# Fitting a minibinder to a bacterial DUF4154 domain-containing protein

This site on a bacterial DUF4154 domain-containing protein poses a mixed chemical problem: greasy valines and phenylalanines lie close to charged arginine, lysine and glutamate side chains. A binder must cover nonpolar surface while leaving charged groups with water or a suitable partner.

Target sequence: MALLKAAFTVLTSALLLVQTPRASEYQVKAVFLFNFAQFVEWPAVAAPDPQMPVIIGILGEDPLGTFLDETVRGERLGLRPFEIRRYRELTDITACNILFISRSESERVAEILAALGKRPILTVSDGDDFAKRGGMIQFVNDKNRIRLRVNLEAAQAANVTISSKLLRVAEIVRTPRP

The starting binder has 66 residues, forming two helices joined by a loop: MEKLIKEFMKKQGDFLLSLDDGEDENGDYKDYTKEEKEEAHEKLFKLIDEFIEKVAKEEAKEAAKQ

The two are predicted to dock like this:
Amino acid sequence: MALLKAAFTVLTSALLLVQTPRASEYQVKAVFLFNFAQFVEWPAVAAPDPQMPVIIGILGEDPLGTFLDETVRGERLGLRPFEIRRYRELTDITACNILFISRSESERVAEILAALGKRPILTVSDGDDFAKRGGMIQFVNDKNRIRLRVNLEAAQAANVTISSKLLRVAEIVRTPRP
Amino acid sequence: MEKLIKEFMKKQGDFLLSLDDGEDENGDYKDYTKEEKEEAHEKLFKLIDEFIEKVAKEEAKEAAKQ
């Protein structure tokens, strides 16, 4: 009797540990990255050719994997196809419209954002406090829900316009002043 | 799997497009209440939950084929 109860308890606990939905989390984030392109406007200098691809860059370890490639395959923003670029170094980033900064870069976020300066690149991350640190859009996991935090001041400073429709579902935050 | 992703992309995009313009009569950003934001987020989350459930079912089907 005790052995059966102990085995049942262990089996139940192991089953709960196996049911983490982490892959679907990044599938959802990949869809968000795609849809951000439809609700964000860049200045004309960021797309001087009307057929220049919409470039989604990933800096650091890539948690989105093939989900992002599958998401954008065959899609266009107007005449612009989508292109995914995976960067190892900041200096590799030449043309980019949306930059996803991986959690692997958490300790370098301030350096990365400073190096990007006011270039009209939508910066996105799911790293802690990214939006308050001067990133433009942060994914926040809140009780198994994905919420958005937007640093509107940072976006405006880079001449990146975020649609009020997207802001409707986002919390607007500011970088704390010293 | 691609079919499920494309369906969700459309549903999410259409939902966001359906939201009221967030500008006042002067073109300035509208200050949404906490309740307005939470209501919109609840609707968006229902779409996300539906997608996650469909993905889980599709993955179970693929595993059963091996």

All structures and outcomes here come from computation, and none has been checked by experiment. Each candidate is built on the template, the best design so far, and its mutations carry forward only if it comes out ahead.

## F51→K and I52→F

Problem: In helix 2, binder F51 rests against target Q27 and V28, and binder I52 against target S24 and V28. How do lysine and phenylalanine fare in their places?

Solution: Predicted affinity is far lower. K51 finds no lasting partner, while F52 meets target S24 and Q27. Neither covers target V28, a plausible cause, though the mutations cannot be judged separately.

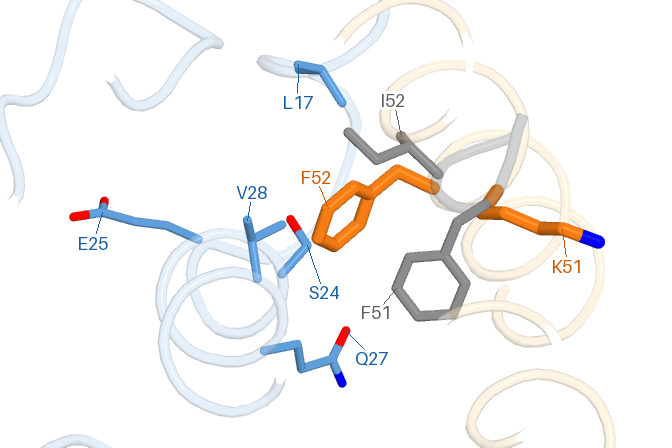
F51→K and I52→F near target S24, Q27 and V28, with old side chains gray, new ones orange and target residues blue. Only one of the repeated predictions is pictured each time, with dashes for its possible hydrogen bonds; the text counts only contacts that most of the models share.

## L44→E

Problem: Binder L44, in helix 2, touches target F32 and V169. What does introducing a charge do?

Solution: The mutation is predicted to be neutral. E44 loses target V169 but still touches F32, perhaps because its methylene groups partly stand in for leucine.

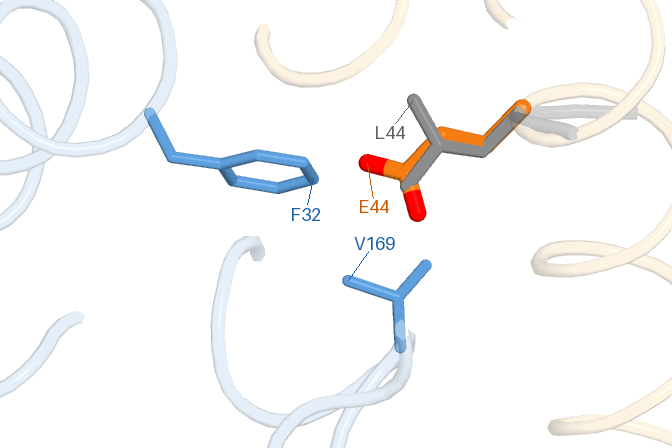
L44→E beside target F32 and V169.

## E23→S, E36→Y, K37→M and F51→N

Problem: Binder loop residue E23 grazes target S164. In helix 2, E36 hydrogen-bonds through its backbone to target R168, K37 bonds to the backbone of target A170, and F51 touches target Q27 and V28. What follows from replacing all four?

Solution: This candidate comes out behind in the prediction. Y36 and M37 lean on target R168, while S23 and N51 have no stable contacts. Lost hydrogen bonds and lost aromatic packing may both contribute.

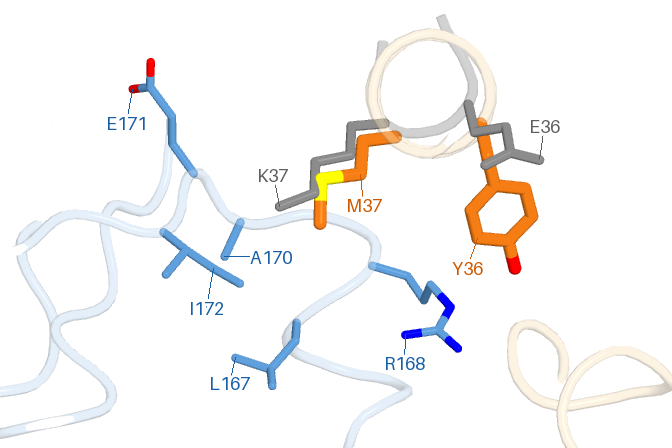
E36→Y and K37→M near target R168 and A170.

## F45→D

Problem: Binder F45, in helix 2, lies against target R145. How does aspartate compare?

Solution: Predicted affinity is higher, and this candidate becomes the template. D45 forms salt bridges with target R145 and R147, although binder E42 loses its bridge to R145. A polar partner probably suits these arginines better than a plain hydrocarbon ring.

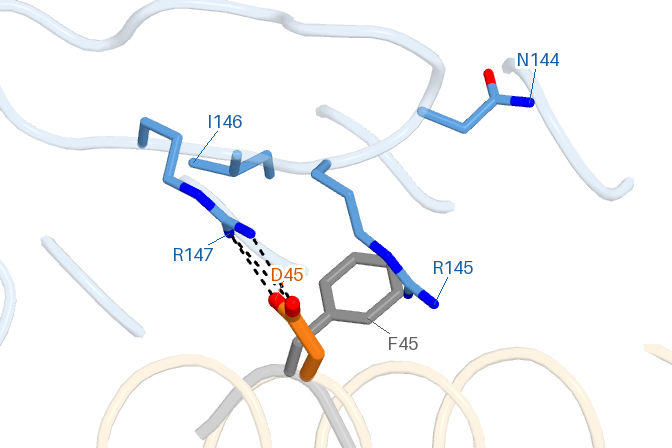
F45→D beside target R145 and R147.

## Y29→A

Problem: In the binder loop, Y29 contacts target L167 and I172. Does removing its ring matter?

Solution: The prediction is essentially unchanged. A29 only brushes target L167, but binder D31 now reaches target I172, which may compensate.

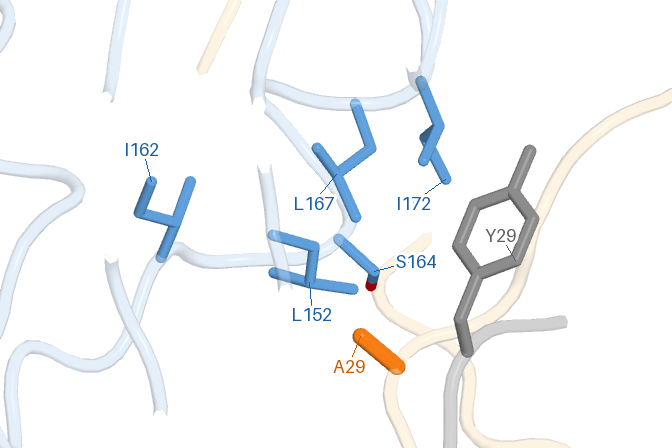
Y29→A near target L167 and I172.

## G13→A and Y32→N

Problem: Binder G13, in helix 1, skims target N35, Q38 and F39. Loop residue Y32 touches target R168 and hydrogen-bonds to the backbone of target S164. What do alanine and asparagine bring?

Solution: The pair is predicted to be beneficial and joins the template. N32 bonds to the backbone of target R168, and the backbones of binder D20 and K30 also bond to that arginine. A13 adds no contacts but may steady the helix; either mutation could be responsible.

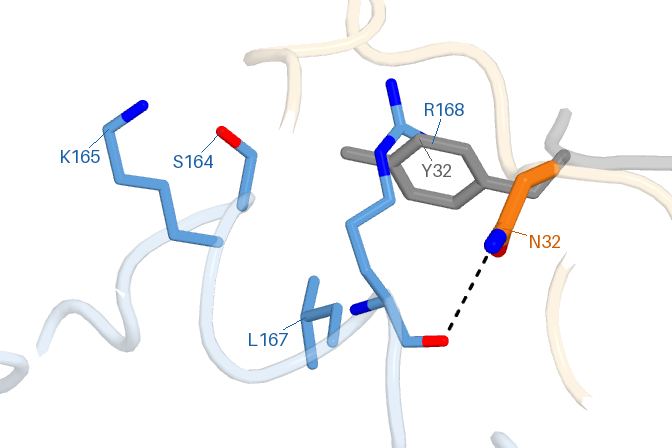
Y32→N near target S164 and R168.

## M9→A, Q12→M, D20→A and D28→I

Problem: In helix 1, binder M9 touches target V31, F34, T71 and E75, while Q12 touches target F32; each hydrogen-bonds to target N35. In the loop, D20's backbone bonds to target R168, and D28 has no regular partner. How does this combination fare?

Solution: It comes out ahead in the prediction and becomes the template. A9 retains target F34 and N35, M12 spreads over target V31, F32 and N35, A20 keeps the backbone bond, and I28 remains unengaged. Methionine may cover the nonpolar patch better from position 12, but no mutation is tested alone.

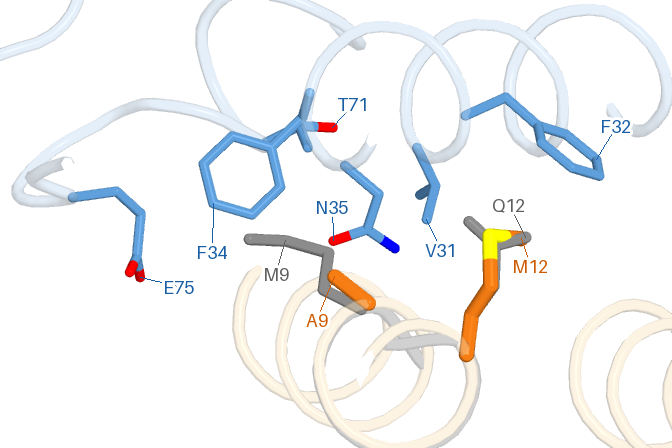
M9→A and Q12→M near target V31, F32, F34 and N35.

## K6→R, F8→Q, A13→V and D49→N

Problem: In helix 1, binder K6 engages target R73 and E75, F8 covers target V28 and V31, and A13 skims target N35, Q38 and F39. In helix 2, D49 pairs with target R145. What happens when all are mutated?

Solution: Predicted affinity is lower. R6 keeps only its salt bridge to target E75, Q8 grazes target V31, V13 packs more closely, and N49 loses the charge pairing. Uncovering the target's valines is one likely cost.

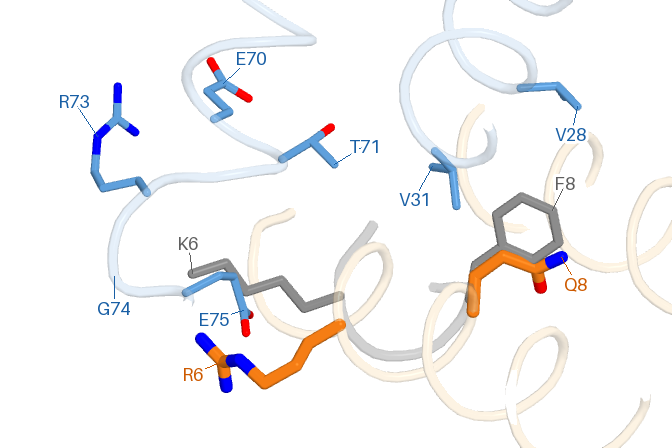
K6→R and F8→Q near target V28, V31, R73 and E75.

## L17→I

Problem: Binder L17, in helix 1, touches target F39 and bonds through its backbone to target K165. Does different branching matter?

Solution: The two designs are about level in the prediction. I17 keeps the same contacts, suggesting that either shape fits.

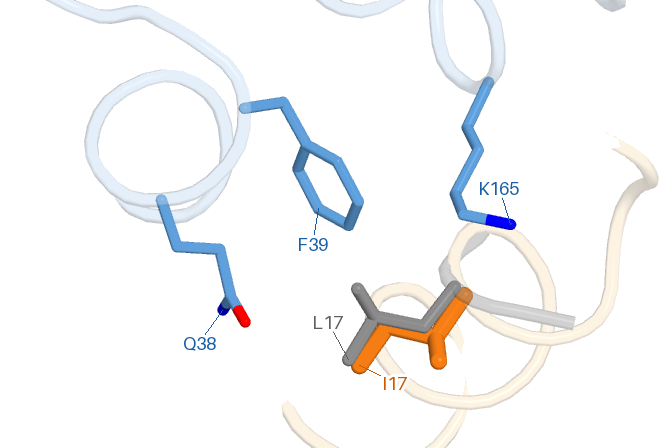
L17→I beside target F39 and K165.

## D49→N

Problem: Binder D49 forms a salt bridge from helix 2 to target R145. What does removing just this charge do?

Solution: Predicted affinity hardly moves, although N49 has no persistent contact. The bridge appears dispensable, which points to the other mutations in the earlier candidate containing N49.

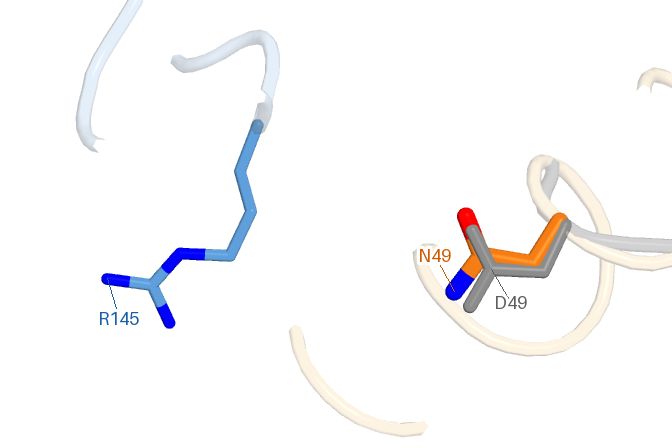
D49→N beside target R145.

## D31→N and I52→L

Problem: Binder loop residue D31 lightly touches target L167, R168 and I172, while I52 in helix 2 sits on target S24 and V28. How do these conservative mutations fare?

Solution: Together they are predicted to be neutral. N31 stays peripheral and L52 keeps the same partners, so the nonpolar cover seems preserved.

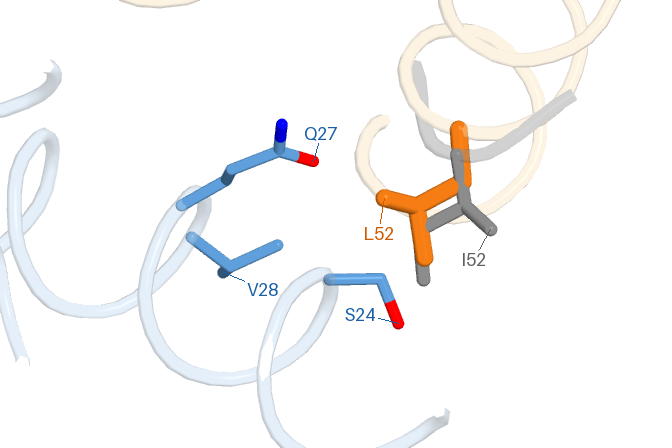
I52→L near target S24 and V28.

## Y29→R and L44→F

Problem: Binder loop residue Y29 lies against target S164, L167 and I172, and L44 in helix 2 against target F32 and V169. What do arginine and phenylalanine do here?

Solution: The candidate falls far behind in the prediction. R29 merely brushes target R168, and F44 loses target V169. Since A29 and E44 also shed contacts without penalty, those losses explain little. Charge repulsion near R168 or crowding by F44 might be responsible.

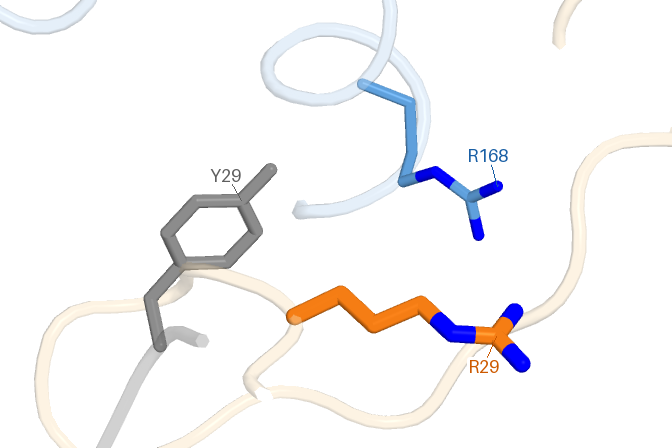
Y29→R near target R168, with the old binder overlaid on the new pose.

## E2→H

Problem: Early in helix 1, binder E2 forms a salt bridge with target R73. How does histidine compare?

Solution: Predicted affinity stays about the same. H2 hydrogen-bonds to the backbone of target E70, possibly offsetting the lost bridge.

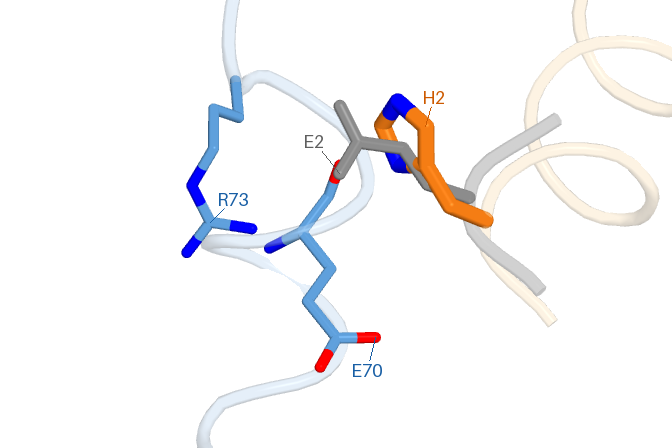
E2→H near target E70 and R73.

## D45→Y

Problem: Binder D45, in helix 2, pairs with target R145 and R147. What happens with tyrosine?

Solution: The swap is predicted to be neutral. Y45 lies against target R145 and I146 and hydrogen-bonds to the latter's backbone, while binder E38 picks up target R147. Tyrosine and aspartate both offer polar contacts, which may distinguish them from the original phenylalanine.

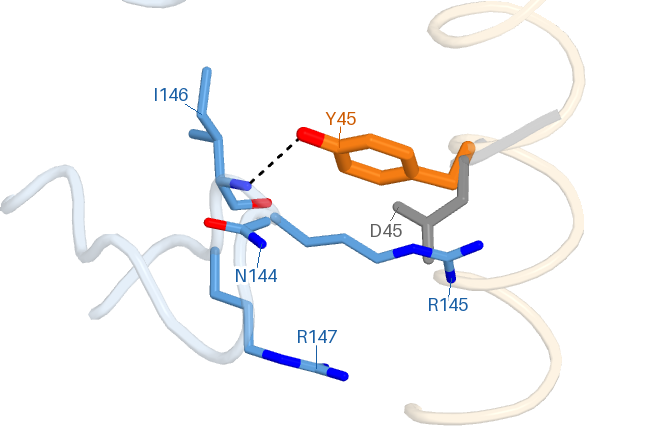
D45→Y beside target R145, I146 and R147.

## A9→L and L16→Q

Problem: In helix 1, binder A9 meets target F34 and N35, and L16 covers target F39 and V169. What comes of enlarging the first and making the second polar?

Solution: The pair is predicted to be deleterious. L9 reaches more target residues, but binder F8 and M12 lose contacts. Q16 gives up target V169 and bonds to the backbone of target K165. Crowding, reduced nonpolar cover or both could be at work.

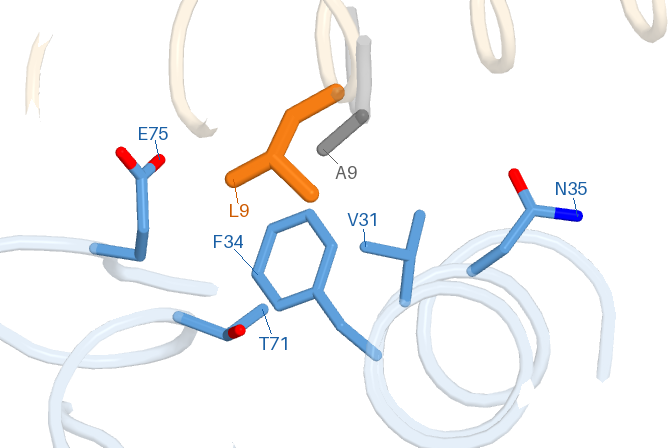
A9→L near target V31, F34, T71 and E75.

## A9→H, A13→F, A20→W and F51→M

Problem: In helix 1, binder A9 meets target F34 and N35, and A13 skims target N35, Q38 and F39. Loop residue A20 bonds to target R168, and F51 in helix 2 touches target Q27 and V28. How do three aromatic residues and a methionine fare?

Solution: Predicted affinity is much lower. H9, F13 and M51 all contact the target, and W20 keeps the backbone bond, but binder E2 and K6 lose their bonds to target R73. Added bulk may shift helix 1, though the contacts do not single out a cause.

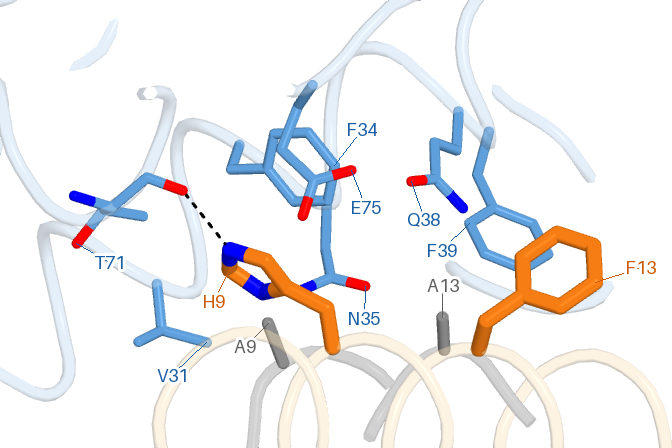
A9→H and A13→F near target F34, N35, Q38 and F39.

## What this target wants from a binder

The best design carries M9→A, Q12→M, G13→A, D20→A, D28→I, Y32→N and F45→D, and comes out far ahead of the start in the prediction.

Final sequence: MEKLIKEFAKKMADFLLSLADGEDENGIYKDNTKEEKEEAHEKLDKLIDEFIEKVAKEEAKEAAKQ

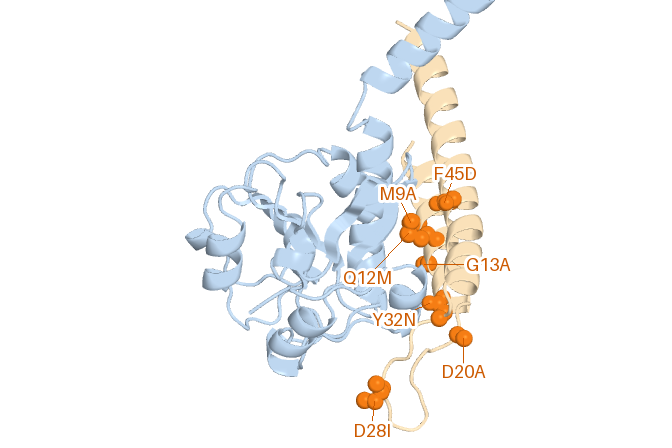
The final complex, with the target pale blue, the binder pale orange and mutated side chains as orange spheres.

The predictions favor a nonpolar binder face: F8, M12, L16 and L17 in helix 1, with I48, F51 and I52 in helix 2, covering target V28, V31, F32, F39 and V169. Leucine and isoleucine both serve at binder positions 17 and 52.

Around that face they favor polar partners: aspartate or tyrosine at binder position 45 near target R145, and a loop whose backbone and N32 hydrogen-bond to target R168. The salt bridges of binder E2 and D49 appear individually replaceable.

The predictions argue against polar replacements for binder F8, L16 or F51, larger residues in place of A9 and A13, and R29 combined with F44. These warnings all come from combined mutations, so each position's share remains uncertain.